Scientist: The binder covers a mostly helical surface of a zinc ribbon domain-containing protein from Collinsella, where hydrophobic side chains lie among charged ones.

The target sequence is MPTNDRRAIAGELRRKANDSLDGESLQRTLARITDAEDSSWRGVMHRLADLIDPPLTCNIMYDDNSFICEKCGGEWPNEIRFEYCPYCGVEIVND

The starting minibinder, 65 residues long, is MSRIEKIRASAYIIERLIDLENEKLNEEAAGSGEAVARRIRYIEQLSDVLDMLERVLAEADAEAQ

In silico complex, binder last:
């Protein structure tokens, strides 16, 4: 196989690999980085806003034996009460 | 990833999106004025978000010294 043909083929493969970084692929990657529930721009923008200006407070959710932070999903035993989430640091407001 | 690491990675991805959209804008030879204007607005929105992320990163870097 001529060297020039291999170089042209390799160049085309590199261009195709760069094309795999299209807008949808980049948006899915951004959604994964921000922990968005889906890859919609609305969801991503909400997560980015929270990263820029994180909520100062959140509620906790209950599981049978655990508290769950609404903000980050961190879980700890329901016999332990924190003023702040031990995982993300957001202030917890008791109801 | 930490909050700052997520912001840094997000800024990188948004820069790549801006590059992609600018390339699409350069490739448009005879697109409608509305389509071009919509793309420019989208690029402006992405740039605004990037600027916000870069400000947060700059503050974090200054605090870390």
């Amino acid at each position: 196989m001529p060297t020039n043909d291999r170089r042209a083929i390799a160049g085309e493969l590199r261009r195709k690999a760069n094309d795999s970084l299209d807008g949808e692929s980049l948006q899915r990657t951004l959604a994964r980085i921000t922990d968005a529930e889906d890859s919609s721009w609305r969801g991503v923008m909400h997560r980015l806003a929270d990263l820029i200006d994180p909520p100062l407070t959140c509620n906790i959710m209950y599981d049978d034996n655990s508290f769950i932070c609404e903000k980050c999903g961190g879980e700890w035993p329901n016999e332990i009460r924190f003023e702040y989430c031990p995982y993300c640091g957001v202030e917890i407001v008791n109801d | 990833m930490s909050r700052i690491e997520k912001i840094r990675a997000s800024a990188y991805i948004i820069e790549r999106l801006i590059d992609l959209e600018n390339e699409k804008l350069n490739e448009e030879a005879a697109g409608s004025g509305e389509a071009v204007a919509r793309r420019i607005r989208y690029i402006e929105q992405l740039s605004d978000v990037l600027d916000m992320l870069e400000r947060v990163l700059a503050e974090a870097d200054a605090e870390a010294q």

Colleague: Two binder helices rest on that surface. Every structure and outcome here is computed, with nothing measured in a lab.

Scientist: Does the binder attach better after mutating leucine 17 to glutamate, glutamine 45 to tyrosine and glutamate 59 to aspartate?

Colleague: Yes, it is predicted to attach far better, and this becomes the reference. Gln45 made no steady contact, whereas Tyr45 lies against target Lys16, Asp19, Leu21 and Trp41, hydrogen bonding to Trp41 and the Lys16 backbone. Asp59 gains a salt bridge to target Arg6, while Glu17 keeps only Leu26 of its target neighbours. The tyrosine looks important, but three mutations and a shifted pose prevent assigning credit.

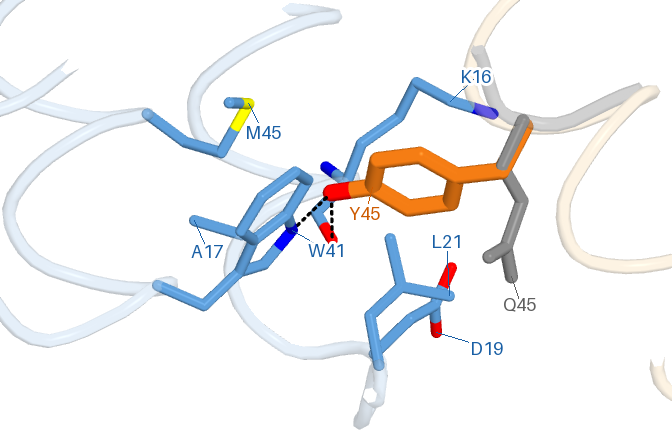
Glutamine 45 (gray, overlaid on the new pose) to tyrosine (orange), with target Lys16, Asp19, Leu21 and Trp41 in blue. Throughout, dashed lines are the polar contacts of just the one model drawn; the text follows the consensus of the predictions, so the two can differ.

Scientist: Is isoleucine 13 to histidine stronger, weaker or unchanged?

Colleague: Stronger, by prediction, so it is carried forward. Both side chains touch target Thr29 and Ile33. A polar ring may suit the threonine's surroundings, but the contacts don't explain the gain.

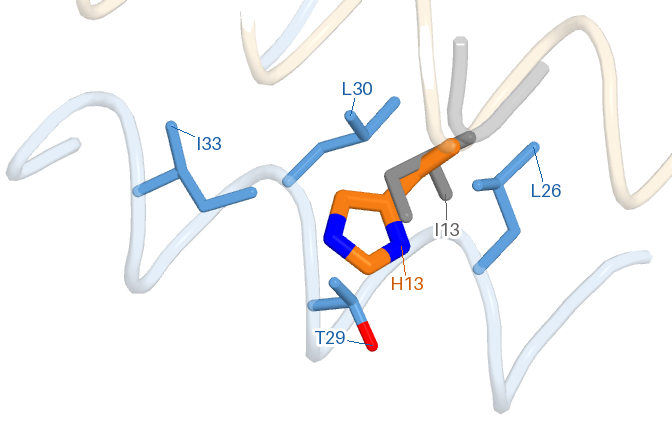
Isoleucine 13 to histidine, near target Thr29 and Ile33.

Scientist: True or false: with alanine 9 to glycine and leucine 46 to arginine, it binds about like the reference?

Colleague: False, modelled binding is worse. Gly9 almost loses target Ile33, and glycine tends to loosen helices. Arg46 hydrogen bonds to the target's Asp22 backbone but gives up the leucine's contact with Trp41. Either loss could matter.

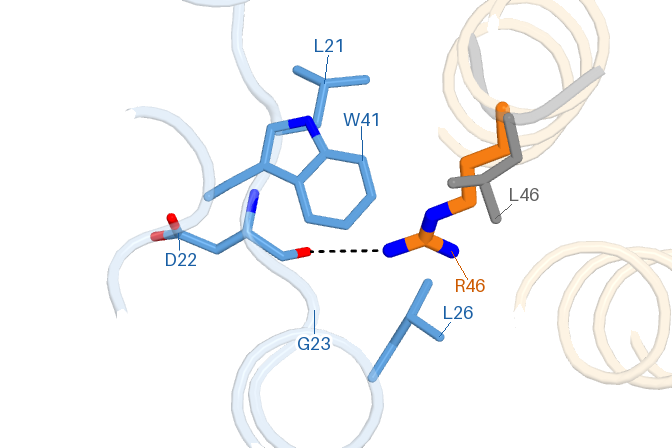
Leucine 46 to arginine, near target Asp22, Leu26 and Trp41.

Scientist: How do alanine 9 to proline and methionine 52 to glutamate affect the favourability of binding?

Colleague: It is predicted to go down. Met52 spans target Ile9, Glu12, Leu13 and Lys16, while Glu52 keeps only Ile9. Pro9 still touches target Ile33 but may strain its helix.

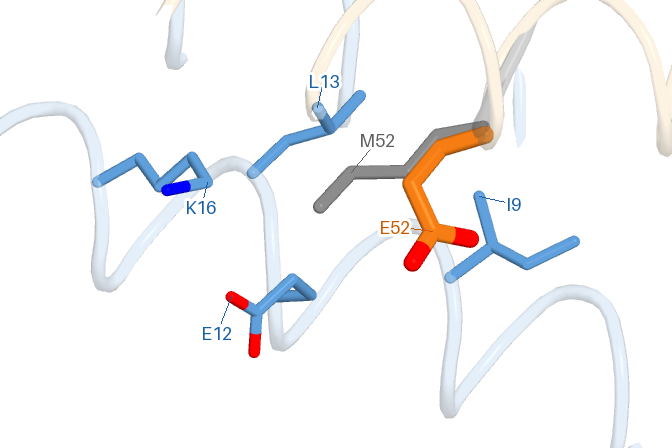
Methionine 52 to glutamate, near target Ile9, Glu12, Leu13 and Lys16.

Scientist: Would ordering glutamate 17 to glutamine with alanine 60 to tryptophan give me a better binder?

Colleague: No, expect a worse one. Gln17 keeps target Leu26. Trp60 rests on target Arg6 and Ile52, where alanine only grazed Arg6, but binder Arg3 loses its packing against target Leu51. Perhaps the large ring disturbs that end.

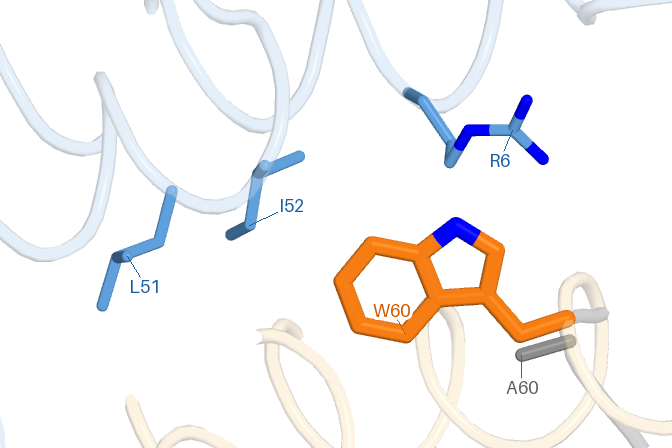
Alanine 60 to tryptophan, near target Arg6, Leu51 and Ile52.

Scientist: Do arginine 41 to glutamine and tyrosine 45 to aspartate cost us anything?

Colleague: Yes, predicted binding is lost. Binder position 41 makes no steady contact either way, which points toward 45. Asp45 forms a salt bridge with target Lys16, but loses the backbone hydrogen bond and puts negative charge beside target Asp19.

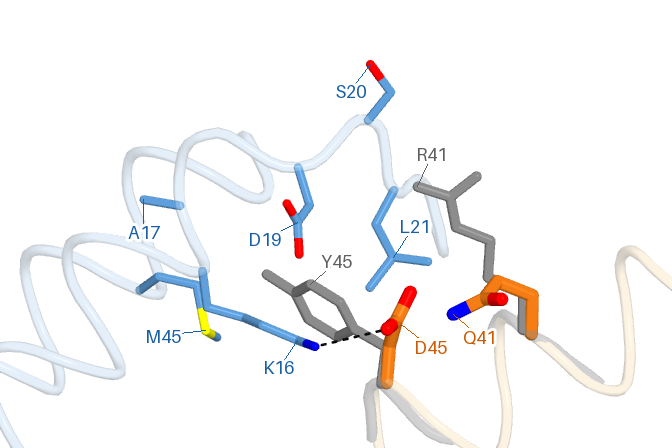
Tyrosine 45 to aspartate and arginine 41 to glutamine, with target Lys16, Asp19 and Leu21.

Scientist: Does it attach better with aspartate 48 to glutamate, valine 49 to leucine and leucine 53 to tyrosine?

Colleague: No, less well in the prediction. Glu48 preserves the salt bridge to target Lys16. Leu49 trades target Leu13 and Lys16 for Met45. Tyr53 packs against target Leu48 and Ile52 and hydrogen bonds to the Leu48 backbone, where leucine scarcely made contact. Extra contacts need not mean a better fit.

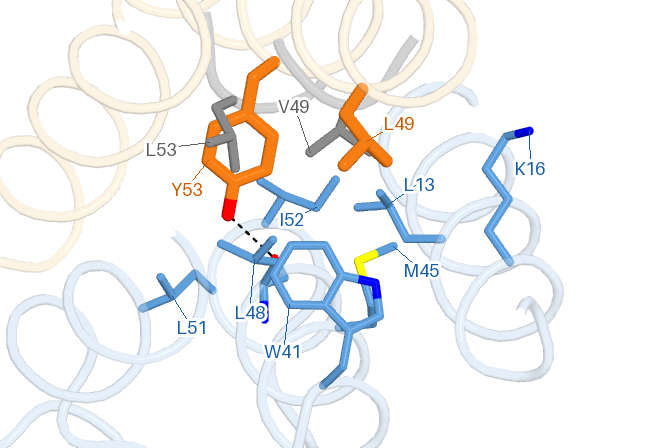
Valine 49 to leucine and leucine 53 to tyrosine, near target Leu13, Met45, Leu48 and Ile52.

Scientist: Which bin for arginine 3 to lysine, serine 10 to arginine and isoleucine 14 to valine: stronger, weaker or no change?

Colleague: Predicted far weaker, with no reliable placement of the binder. In the reference, Arg3 touches target Leu51 and Pro54, and Ile14 touches target Leu26 and Leu30. Ser10 lightly brushes target Leu30, Ile33, Thr34 and Leu48, so a long, charged arginine may not fit there.

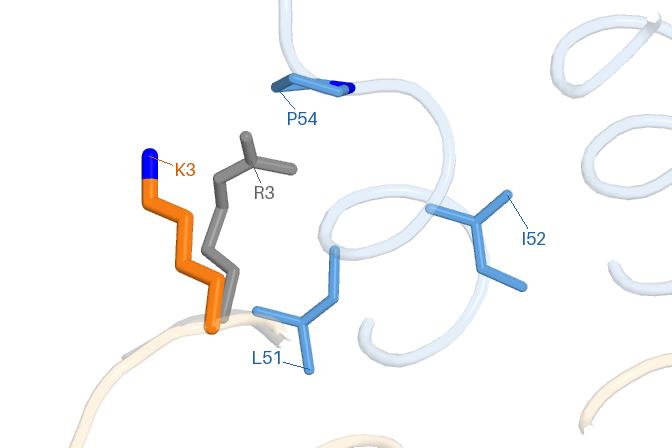
Arginine 3 to lysine, overlaid on the earlier pose, near target Leu51 and Pro54.

Scientist: I claim arginine 3 to leucine, leucine 46 to phenylalanine and leucine 53 to serine leave binding about equal.

Colleague: False, computed binding is far worse. Leu3 loses target Pro54 and the hydrogen bond to the Leu51 backbone. Phe46 adds target Leu21, which binder Tyr42 loses. Ser53, like the leucine, hardly contacts the target, but might weaken packing between the binder's helices.

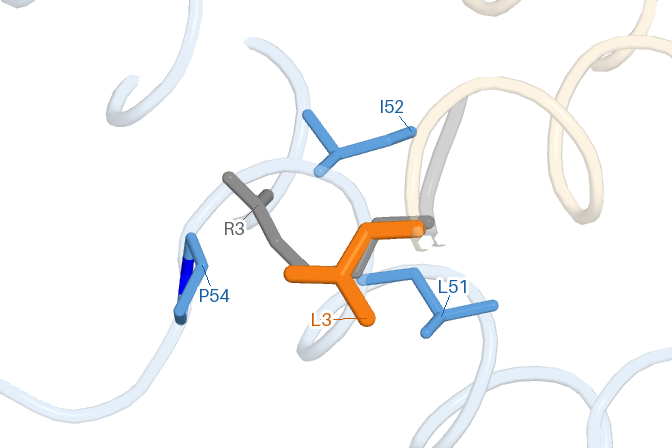
Arginine 3 to leucine, near target Leu51 and Pro54.

Scientist: What happens to favourability with lysine 6 to arginine and valine 49 to isoleucine?

Colleague: It goes up in the prediction, making this the reference. Binder Arg6 exchanges a salt bridge with target Asp35 for a hydrogen bond to the Ile33 backbone and packing against Thr34. Ile49 keeps target Leu13 and Lys16 and adds Trp41, and Tyr45 gains a hydrogen bond to target Asp19. Either mutation may be responsible.

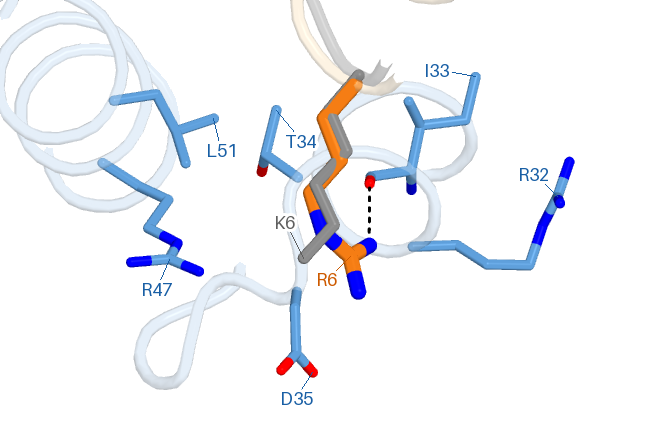
Lysine 6 to arginine, near target Ile33, Thr34 and Asp35.

Scientist: Would ordering aspartate 59 to tryptophan get me a better binder?

Colleague: No, a predicted equivalent, so the reference stays. Trp59 keeps target Met1, while both position 59 and binder Glu63 lose salt bridges to target Arg6. Those bridges appear dispensable.

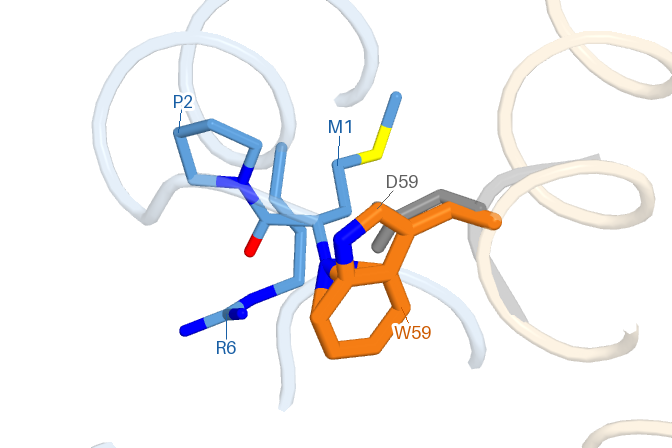
Aspartate 59 to tryptophan, near target Met1 and Arg6.

Scientist: Is there a cost to arginine 3 to proline with aspartate 59 to glutamate?

Colleague: No, modelled binding holds, though the reference stays. Glu59 still pairs with target Arg6. Pro3 keeps target Leu51 without the hydrogen bond, and proline is often tolerated at a helix's start. Losing that bond alone therefore seems unlikely to explain the Leu3 round.

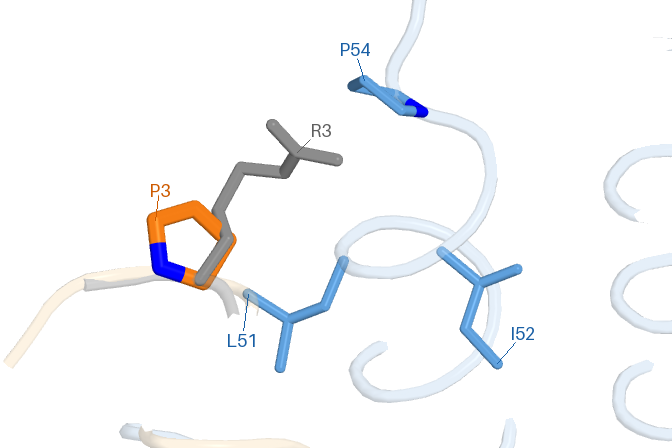
Arginine 3 to proline, near target Leu51 and Pro54.

Scientist: Does it attach better after tyrosine 42 to leucine and leucine 53 to glutamate?

Colleague: No, far less well by prediction, and no convincing pose emerges. In the reference, Tyr42 covers target Leu21 and Gly23, and Leu53 grazes target Leu13 and Ile52. Losing the ring or putting charge in hydrophobic surroundings could each hurt.

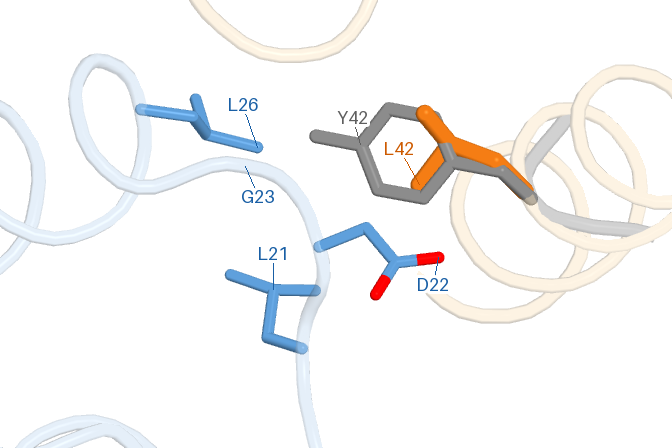
Tyrosine 42 to leucine, overlaid on the earlier pose, near target Leu21 and Gly23.

Scientist: Stronger, weaker or no change for aspartate 59 to glutamate alone?

Colleague: No predicted change, so it isn't kept. Glu59 touches target Pro2 instead of Met1 and here lacks the bridge to target Arg6, again suggesting a tolerant position.

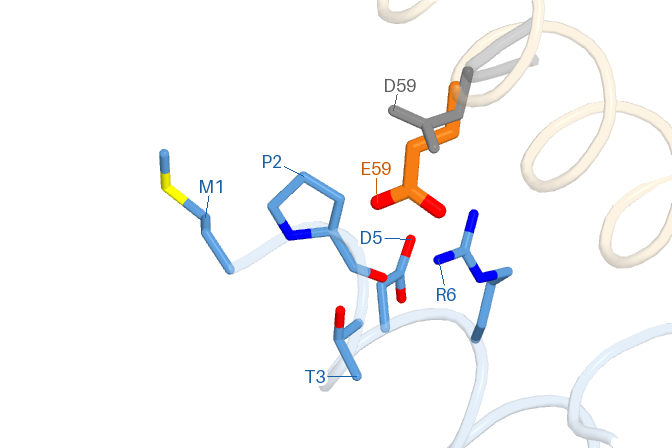
Aspartate 59 to glutamate, near target Met1, Pro2 and Arg6.

Scientist: True or false: alanine 9 to tyrosine, tyrosine 45 to phenylalanine and glutamate 63 to phenylalanine together match the reference?

Colleague: False, predicted binding is far worse. Phe45 keeps target Leu21 and Trp41 but loses the hydrogen bonds to Lys16, Asp19 and Trp41. Tyr9 still touches target Ile33, with much more bulk, and Phe63 drops the bridge to target Arg6. The missing hydroxyl is a plausible cause, though not isolated.

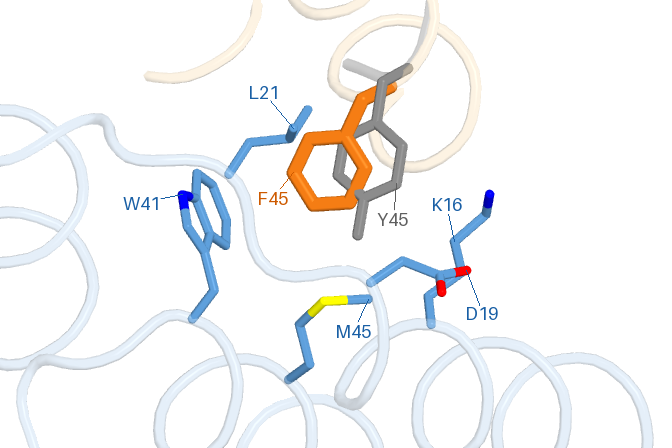
Tyrosine 45 to phenylalanine, near target Lys16, Asp19, Leu21 and Trp41.

Scientist: How does favourability respond to arginine 3 to alanine, arginine 6 to lysine and tyrosine 45 to asparagine?

Colleague: Computed favourability goes down. Ala3 keeps only target Leu51. Lys6 returns to target Asp35, abandoning the Ile33 backbone. Asn45 retains only target Leu21, the most extensive loss of the three.

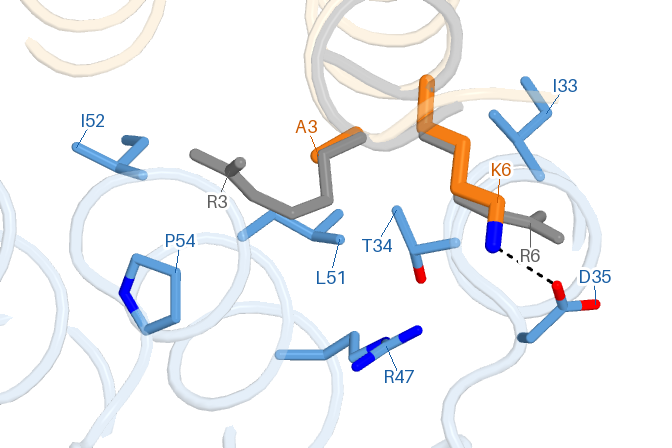
Arginine 6 to lysine and arginine 3 to alanine, near target Ile33, Asp35 and Leu51.

Scientist: Which design comes out best?

Colleague: The one carrying Arg6, His13, Glu17, Tyr45, Ile49 and Asp59. It has a confidently modelled interface and is predicted to bind far better than the start.

Its sequence is MSRIERIRASAYHIEREIDLENEKLNEEAAGSGEAVARRIRYIEYLSDILDMLERVLADADAEAQ

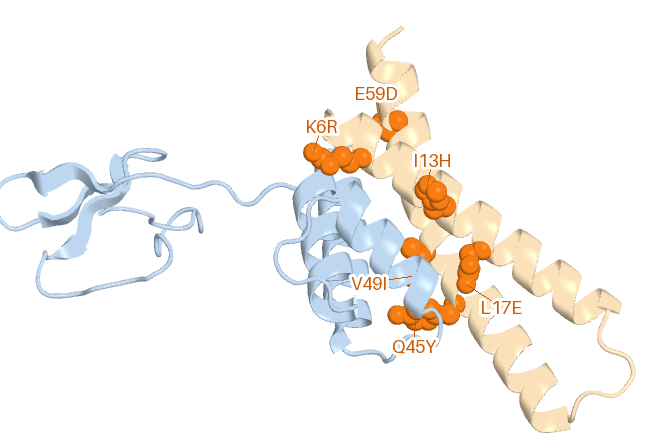
The final complex, with the target pale blue, the binder pale orange and side chains that differ from the start as orange spheres.

Scientist: So what does this target want from a binder?

Colleague: The predictions favor tyrosine at binder position 45, offering both a ring and hydrogen bonds around target Lys16, Asp19 and Trp41. Alongside it, they favor aromatic Tyr42 and hydrophobic Leu46, Ile49, Met52 and Leu53. On the first helix, they favor Arg6 reaching the target's Ile33 backbone, His13 beside target Thr29, small residues at 9 and 10, and Ile14 against target Leu26 and Leu30.

Position 59 is tolerant, and position 3 accepts proline. The predictions argue against replacing Tyr45, putting charge at 10, 46, 52 or 53, using glycine or proline at 9, and adding bulk at 9 or 60. Most of these preferences come from combined mutations, so each remains an inference.